# Mutating a nanobody against a *Variovorax* lysozyme inhibitor domain

The target is a C-type lysozyme inhibitor domain-containing protein from the bacterium *Variovorax*.

Target sequence: MSIQPSRILSTAALLLACSTPAFATGSMQCEGKPYSAEIQFRLSSGEPTQLIVARADDDEAQPERFELQRRAVDYKRRVMSLKGTSLEGSGRTAMLNVSKTRGTLTFSGARHRLRCDWESAG

Starting nanobody: QVQLVESGGGMVQPGGSLRLSCAASGFLRKAFSMSWVRRAPGKGPEWVSTIFRLSGTSNYADSVKGRFTISRDNAKNTLYLQMNSLKPEDTALYYCAAKLRETFTYHWGQGTQVTVSS

A model of the two together, with the target as the first chain:
Amino acid sequence: MSIQPSRILSTAALLLACSTPAFATGSMQCEGKPYSAEIQFRLSSGEPTQLIVARADDDEAQPERFELQRRAVDYKRRVMSLKGTSLEGSGRTAMLNVSKTRGTLTFSGARHRLRCDWESAG
Amino acid sequence: QVQLVESGGGMVQPGGSLRLSCAASGFLRKAFSMSWVRRAPGKGPEWVSTIFRLSGTSNYADSVKGRFTISRDNAKNTLYLQMNSLKPEDTALYYCAAKLRETFTYHWGQGTQVTVSS
């Protein structure tokens, strides 16, 4: 038996149909150049817990993790506003603002446009 | 083009172990996440585990937590599922899936059969 992508629900839909643990970590992705971002959140509450930023075109670059001080999210309106400071001791901050599929990452002194996918799962 | 090829399935007795592999043909960096999904006879698909590229975070379904371990080897472009303490209810066709960064779409392999019986 083979499964073709066009014949099944997306993995996000499959994960929603399956039982998930209350404390499992979910993830949302935003993609752009030169940076990509991952937002981690607690599946039970939807609360964002971490922002991770990495260079999109360099697999050897280490991702940078940010502890969030601002974590506003509205899942109904698909709006998110995050601000964090680096967990790596660099003193850097990162901000991510998302409206539906469009994201703006403020990082390393500049603003970067990203495409975001609210159908992420974990 | 993304191509995923699973291997490592087979027959094993309850309590046994298997390690599944998914060859991800030069593209692990193109996937935001990699997952294992299984389909038991007569049932719908069941998500098993996911690993996220940027964070390295791994999540598991309750039914396999503590028994299965997802991992990846970027140098070999390979995703693994180590399955320990196997039970008859783990019998299924196991699929590797990748969620691509550029398109936000999933690509699937053809699956590898795992059969757990006496």

The site lies mostly on the target's β-strands and adjoining loops. It is largely polar, with acidic groups (Glu31, Glu38, Asp59, Asp117) among hydrogen-bonding ones (Ser27, Gln29, Ser36, Gln40).

All structures and binding changes here are computed by a prediction model, and none is measured. Each round mutates the working design, the best-ranked sequence so far. Numbering runs sequentially along each chain, with no antibody scheme.

## Round 1: L54F, E102D, F104L

L54F in CDR2, with E102D and F104L in CDR3, ranks far worse than the starting design. Originally, binder Leu54 rests against target Ser36, Ala37 and Glu38, the Glu102 backbone hydrogen-bonds to target Arg115, and Phe104 covers target Gln29, Glu31 and Arg115 through Asp117. Trading leucine and phenylalanine preserves hydrophobicity but changes shape, which may spoil either fit. The variant cannot be placed reliably, so its contacts are unknown, and the starting sequence stays.

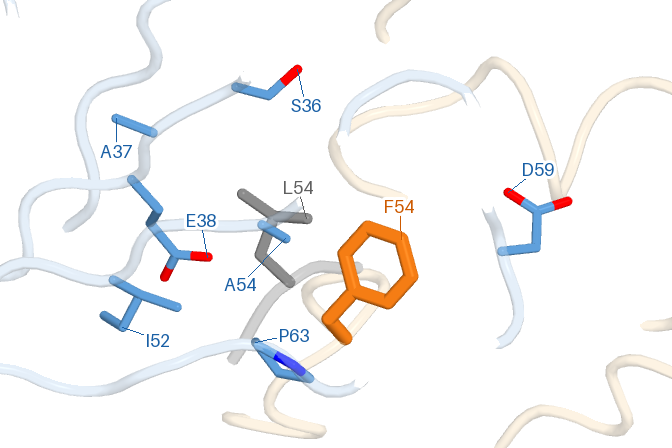
L54F laid onto the earlier pose near target Ser36, Ala37 and Glu38, with the old side chain gray, the new one orange and target residues blue. Only one of the repeated predictions is pictured each time, with dashes for its possible hydrogen bonds; the text follows the consensus of the predictions, so the two can differ.

## Round 2: F32Y, K99R, R101K

With F32Y in CDR1 and K99R and R101K in CDR3, predicted binding is far weaker. In the working design, Phe32 lies over target Ser27, Met28, Gln29 and Glu38. Binder Lys99 forms a salt bridge with target Asp117, while Arg101 pairs with target Glu31 and hydrogen-bonds to Ser36 and the Ala56 backbone. No dependable complex emerges although every charge is preserved, suggesting that side-chain geometry matters somewhere in this set. All three are dropped.

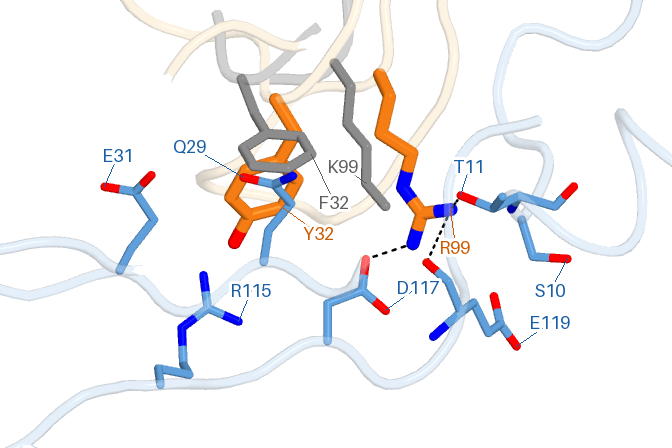
F32Y and K99R beside target Gln29, Glu31 and Asp117.

## Round 3: R29K, F32R, Y106T

The CDR1 mutations R29K and F32R, joined by Y106T in CDR3, rank far worse and are discarded. Binder Arg29 normally pairs with target Asp59, and Tyr106 grazes target Pro5 and Ala12. A flexible, charged arginine may be a poor substitute for the flat ring at binder position 32, but the variant's placement is uncertain and the three effects cannot be separated.

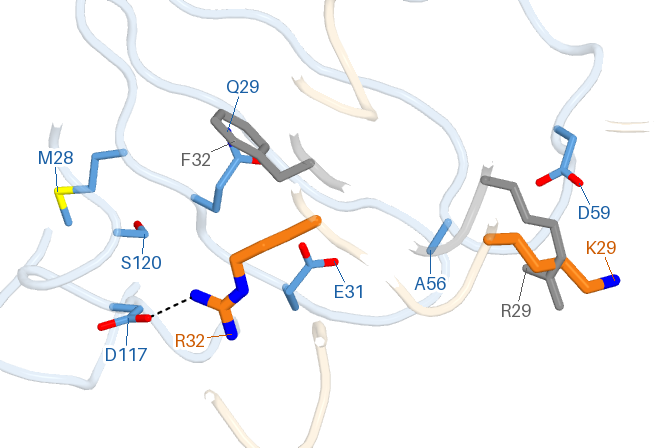
F32R and R29K with target Met28, Gln29, Glu31 and Asp59.

## Round 4: S55N, F104T, Y106F

Combining S55N in CDR2 with F104T and Y106F makes predicted binding much weaker. The working design, which stands, uses Ser55 to hydrogen-bond with target Glu38, Gln40 and Arg65. Asparagine could be too long for that network, and threonine too small for the patch beneath binder Phe104. Without a reliable model of the complex, both remain inferences.

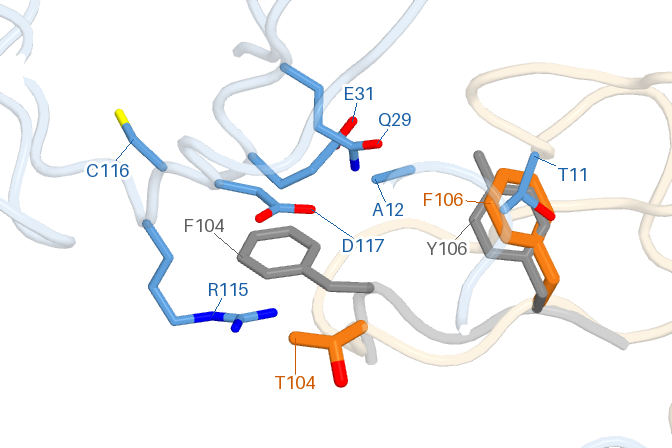
F104T and Y106F overlaid on the earlier pose, with target Ala12, Gln29, Arg115 and Asp117.

## Round 5: Y106T

On its own, Y106T ranks worse and is not kept. Threonine holds no consistent contact where tyrosine brushed the target's N-terminal segment. The nanobody shifts, so its Phe32 leaves target Glu38 and its Phe52 leaves target Ala121 and Gly122. Tyr106 may therefore help position the binder despite touching so little of the target.

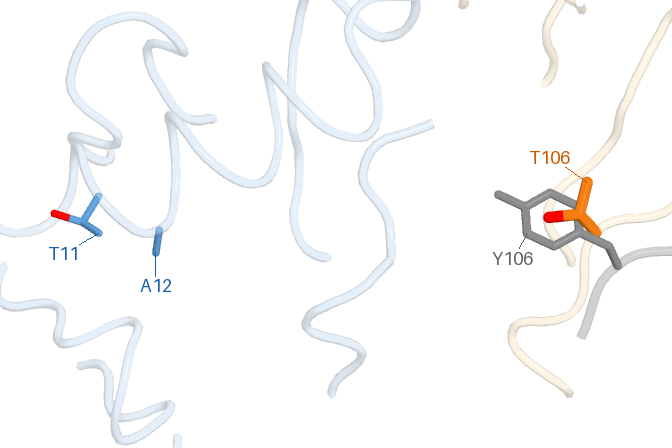
Y106T near target Thr11 and Ala12.

## Round 6: Y106Q

Predicted binding is weaker with Y106Q, so tyrosine stays. Glutamine is longer than threonine and can hydrogen-bond, yet it finds no lasting partner on the target. The binder moves again, separating its Phe32, Phe52 and Phe104 from target Glu38, Gly122 and Gln29, respectively. Polarity and reach apparently do not replace what tyrosine provides.

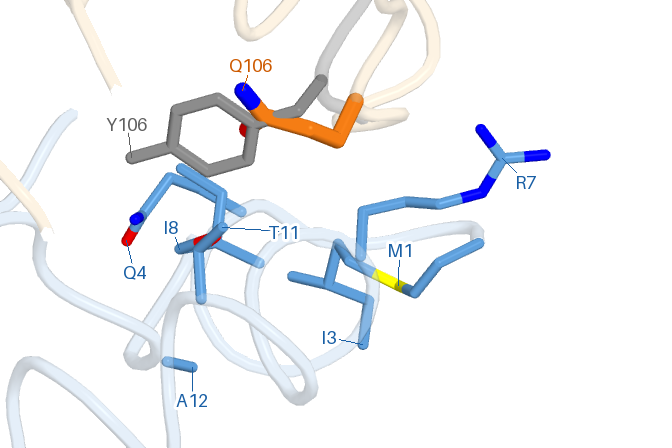
Y106Q with N-terminal target residues including Ile8, Thr11 and Ala12.

## Round 7: F52N, L54P, T103L

F52N and L54P in CDR2, together with T103L in CDR3, rank far worse. In the working design, Phe52 leans on target Ser27, Ala121 and Gly122, and Thr103 only skims target Arg115. Proline restricts the backbone and removes an amide hydrogen, so it might distort CDR2. The model offers no trustworthy arrangement in which to check this, and the set is rejected with no single mutation to blame.

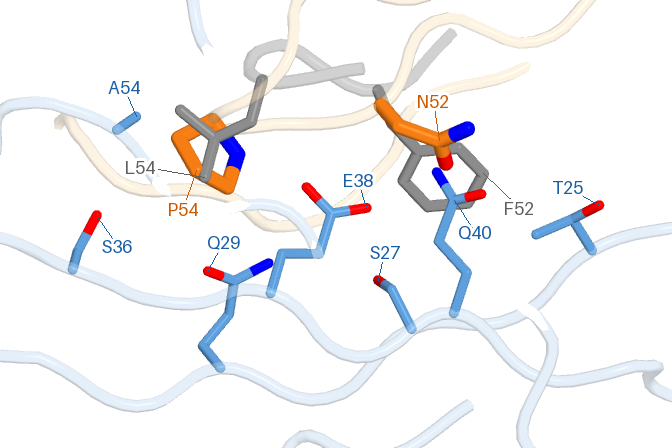
L54P and F52N near target Ser27, Ser36 and Glu38.

## Round 8: Y106L

Y106L ranks worse than the working design and is set aside. Leucine makes no persistent target contact, and the displaced binder loses the contacts of its Phe32, Phe52 and Phe104 with target Glu38, Ala121 and Gln29, respectively. Small polar, longer polar and aliphatic replacements now all behave alike, which suggests that tyrosine's ring or hydroxyl supports the binding orientation indirectly.

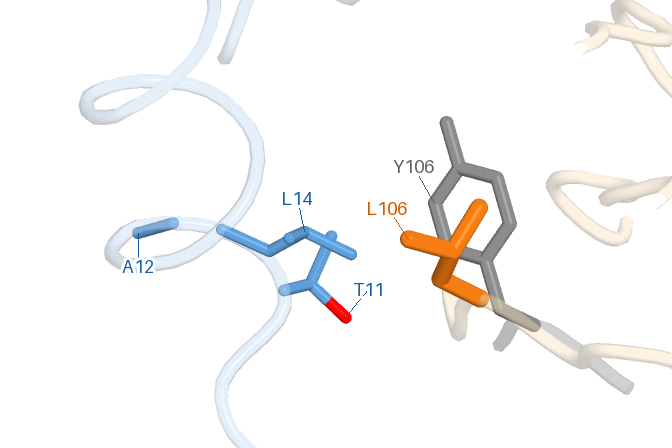
Y106L beside target Thr11, Ala12 and Leu14.

## Round 9: L54Y, S55T, R101I

For L54Y, S55T and R101I together, predicted binding is far weaker, and none is retained. Isoleucine cannot reproduce binder Arg101's salt bridge to target Glu31 or its side-chain hydrogen bonds. The other two mutations add bulk where CDR2 meets target Glu38. Either lost pairing or crowding is plausible, but the variant has no well-defined position to distinguish them.

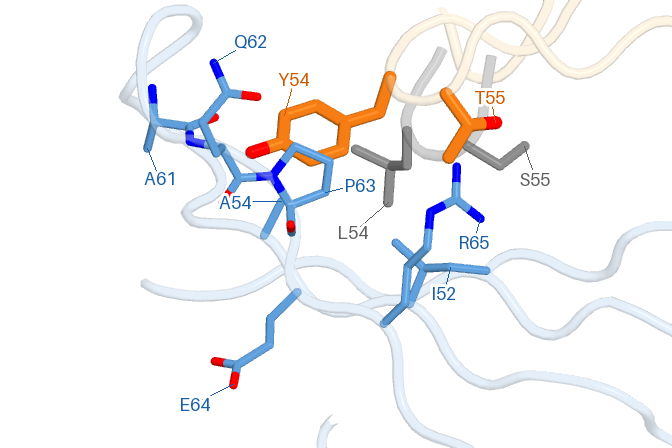
L54Y and S55T laid onto the earlier pose near target Ile52, Ala54 and Arg65.

## Round 10: F32Y, L54R, Y106F

The variant carrying F32Y, L54R and Y106F ranks far worse, leaving the working design unchanged. An arginine at binder position 54 might seem suited to nearby target Glu38, but no convincing complex forms. Opposite charges need suitable geometry to pair well. The hydroxyl added at binder position 32 or removed at 106 could also contribute.

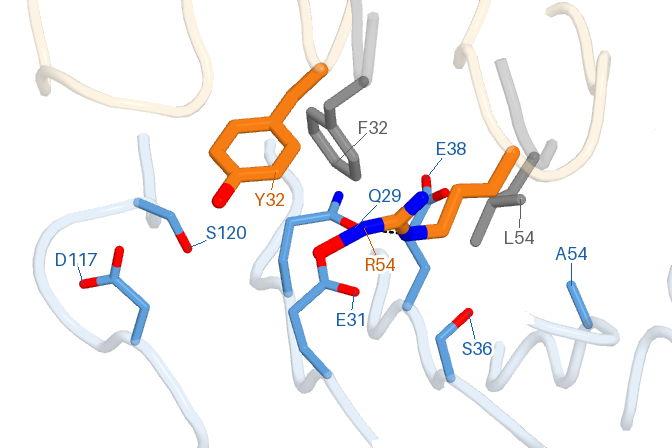
L54R and F32Y with target Gln29, Glu31 and Glu38.

## Round 11: K99S

K99S alone makes predicted binding far weaker. Serine is short and neutral, so it cannot keep the salt bridge to target Asp117, and the model no longer settles on a placement. Because this mutation is isolated, it is good evidence that binder Lys99 matters, probably by anchoring CDR3 to that acidic strand residue. Lysine stays.

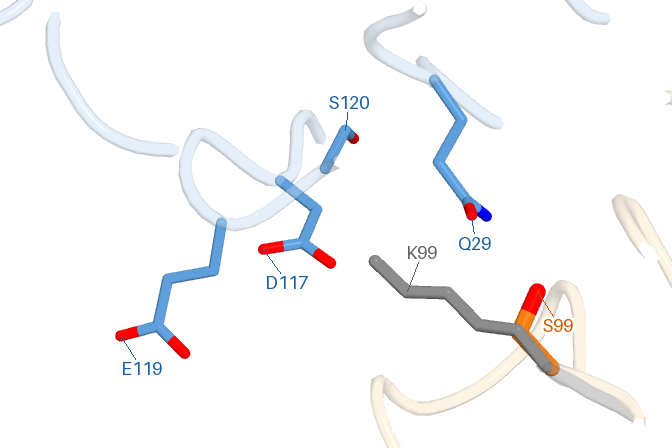
K99S overlaid on the earlier pose beside target Gln29, Asp117, Glu119 and Ser120.

## Round 12: R29G, F32I, Y106G

R29G, F32I and Y106G together rank worse and are not adopted. Binder Gly29 gives up the salt bridge to target Asp59, Ile32 sits against target Gln29 and Glu31, and Gly106 just reaches target Ile8. In the shifted complex, binder Arg53 gains a salt bridge to target Glu31. That apparently fails to offset the losses, which also include binder Phe52 from target Ala121, Arg101 from the target Ala56 backbone, and Phe104 from target Gln29.

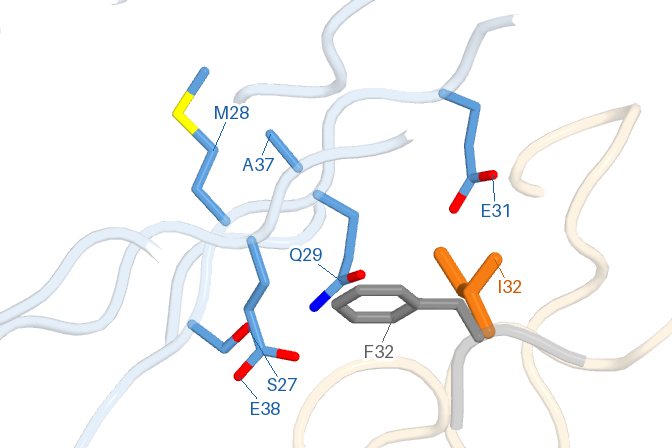
F32I among target Ser27, Gln29, Glu31 and Glu38.

## Round 13: F52N

By itself, F52N ranks better and enters the working design. The phenyl ring lay against target Ser27, Ala121 and Gly122, whereas asparagine hydrogen-bonds to Ser27 and nestles against target Glu38. A compact amide seems to suit these polar strands better. As the binder resettles, its Phe32 trades target Glu38 for Glu31, and its framework Pro45 and Trp47 meet target Phe23.

The same mutation was part of the rejected set in round 7, so a poor combination can conceal a useful change.

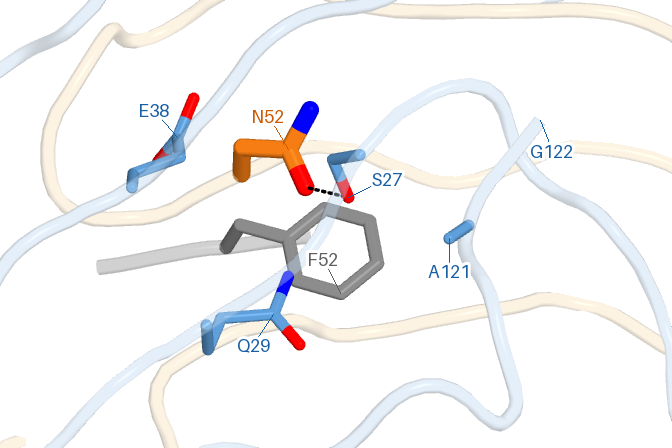
F52N with target Ser27, Glu38, Ala121 and Gly122.

## Round 14: A31S

Adding A31S in CDR1 to the new working design leaves predicted binding far weaker. Binder Ala31 has no regular contact with the target, yet the serine variant cannot be positioned with any certainty. The contacts do not explain this result, and alanine is kept.

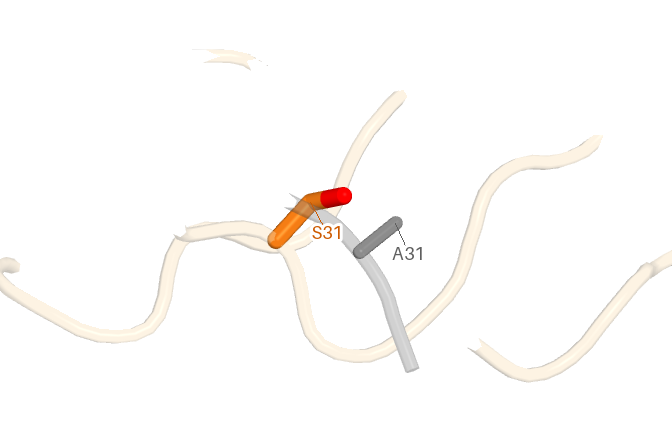
A31S, with no target residue close enough to be drawn.

## Round 15: F32H, L54M, E102W

F32H, L54M and E102W rank far worse as a group and are dropped. In the working design, Phe32 now covers target Gln29 and Glu31, Leu54 meets target Ala37, Glu38 and Ala54, and the Glu102 backbone still bonds to target Arg115. Histidine is more polar, methionine more flexible and tryptophan much bulkier than the residues they replace. Any could unsettle its loop, but no credible complex is available to show which.

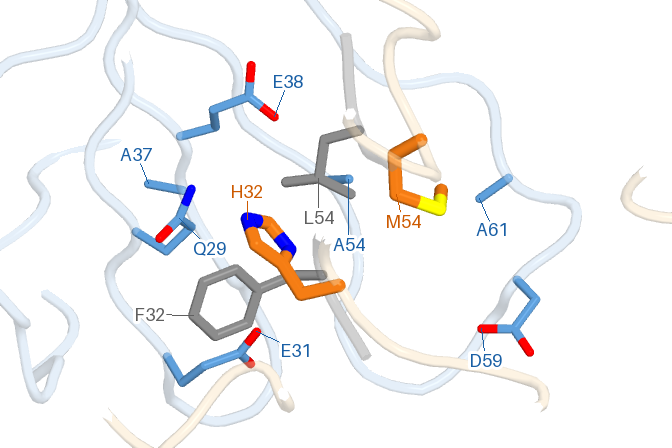
L54M and F32H laid onto the earlier pose near target Gln29, Glu31, Glu38 and Ala54.

## Round 16: R53Y, L54I, T103D

With R53Y and L54I in CDR2 and T103D in CDR3, predicted binding is stronger, and all three are carried forward. Binder position 53 exchanges a salt bridge with target Asp59 for a glancing contact with target Glu38. Binder Ile54 keeps target Glu38 and reaches Ile52, while binder Asp103, like the threonine before it, only brushes target Arg115.

Elsewhere, binder Arg101 gains a hydrogen bond to target Ser36. Binder Ser55 loses its backbone bond to target Glu38 and its bond to Gln40, and binder Asn59 parts from target Leu43. The hydrophobic contact between the two isoleucines may help, but the gain belongs to the set.

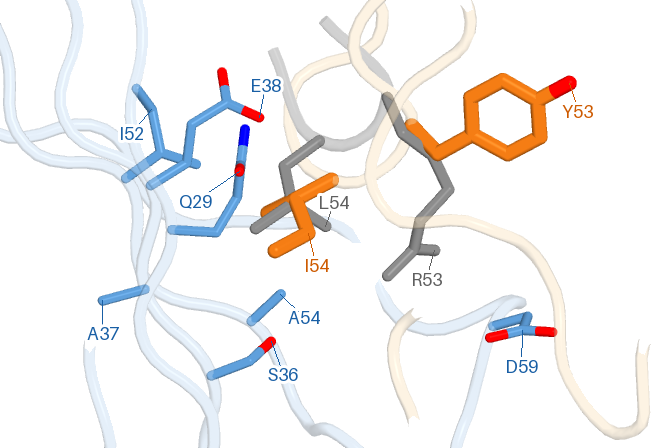
L54I and R53Y near target Glu38, Ile52 and Asp59.

## What this target wants from a binder

The best design carries F52N, R53Y, L54I and T103D. It ranks far better than the start, and its interface is predicted with confidence.

Final nanobody: QVQLVESGGGMVQPGGSLRLSCAASGFLRKAFSMSWVRRAPGKGPEWVSTINYISGTSNYADSVKGRFTISRDNAKNTLYLQMNSLKPEDTALYYCAAKLREDFTYHWGQGTQVTVSS

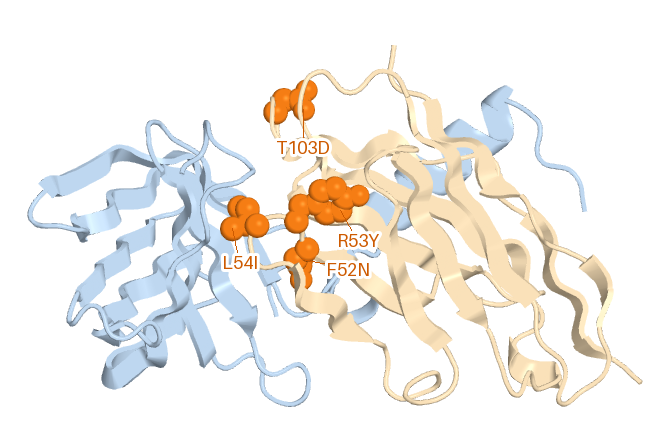
The final complex, with the target pale blue, the binder pale orange and side chains that differ from the start as orange spheres.

In CDR3, the predictions favor long, positive side chains facing the target's acids. Lys99 pairs with target Asp117 and hydrogen-bonds to target Gln29 and Ser120, while Arg101 joins CDR1's Arg29 at target Glu31. The binder's Phe32 and Phe104 rings cover the strand surface around target Gln29. Of these binder residues, only Lys99 is tested alone.

In CDR2, the predictions favor compact polar residues around a branched hydrophobic one. Binder Asn52, Ser55, Thr57 and Asn59 hydrogen-bond to target Ser27, Glu38, Gln40 and the Thr25 backbone, respectively, and binder Ile54 meets target Ile52.

The predictions argue against replacing binder Lys99 with a short neutral residue, Ala31 with serine, or Tyr106 with threonine, glutamine or leucine. Every combination that alters binder Phe32, Arg101 or Phe104 also ranks lower, so the predictions favor keeping those side chains, even when a substitute looks conservative.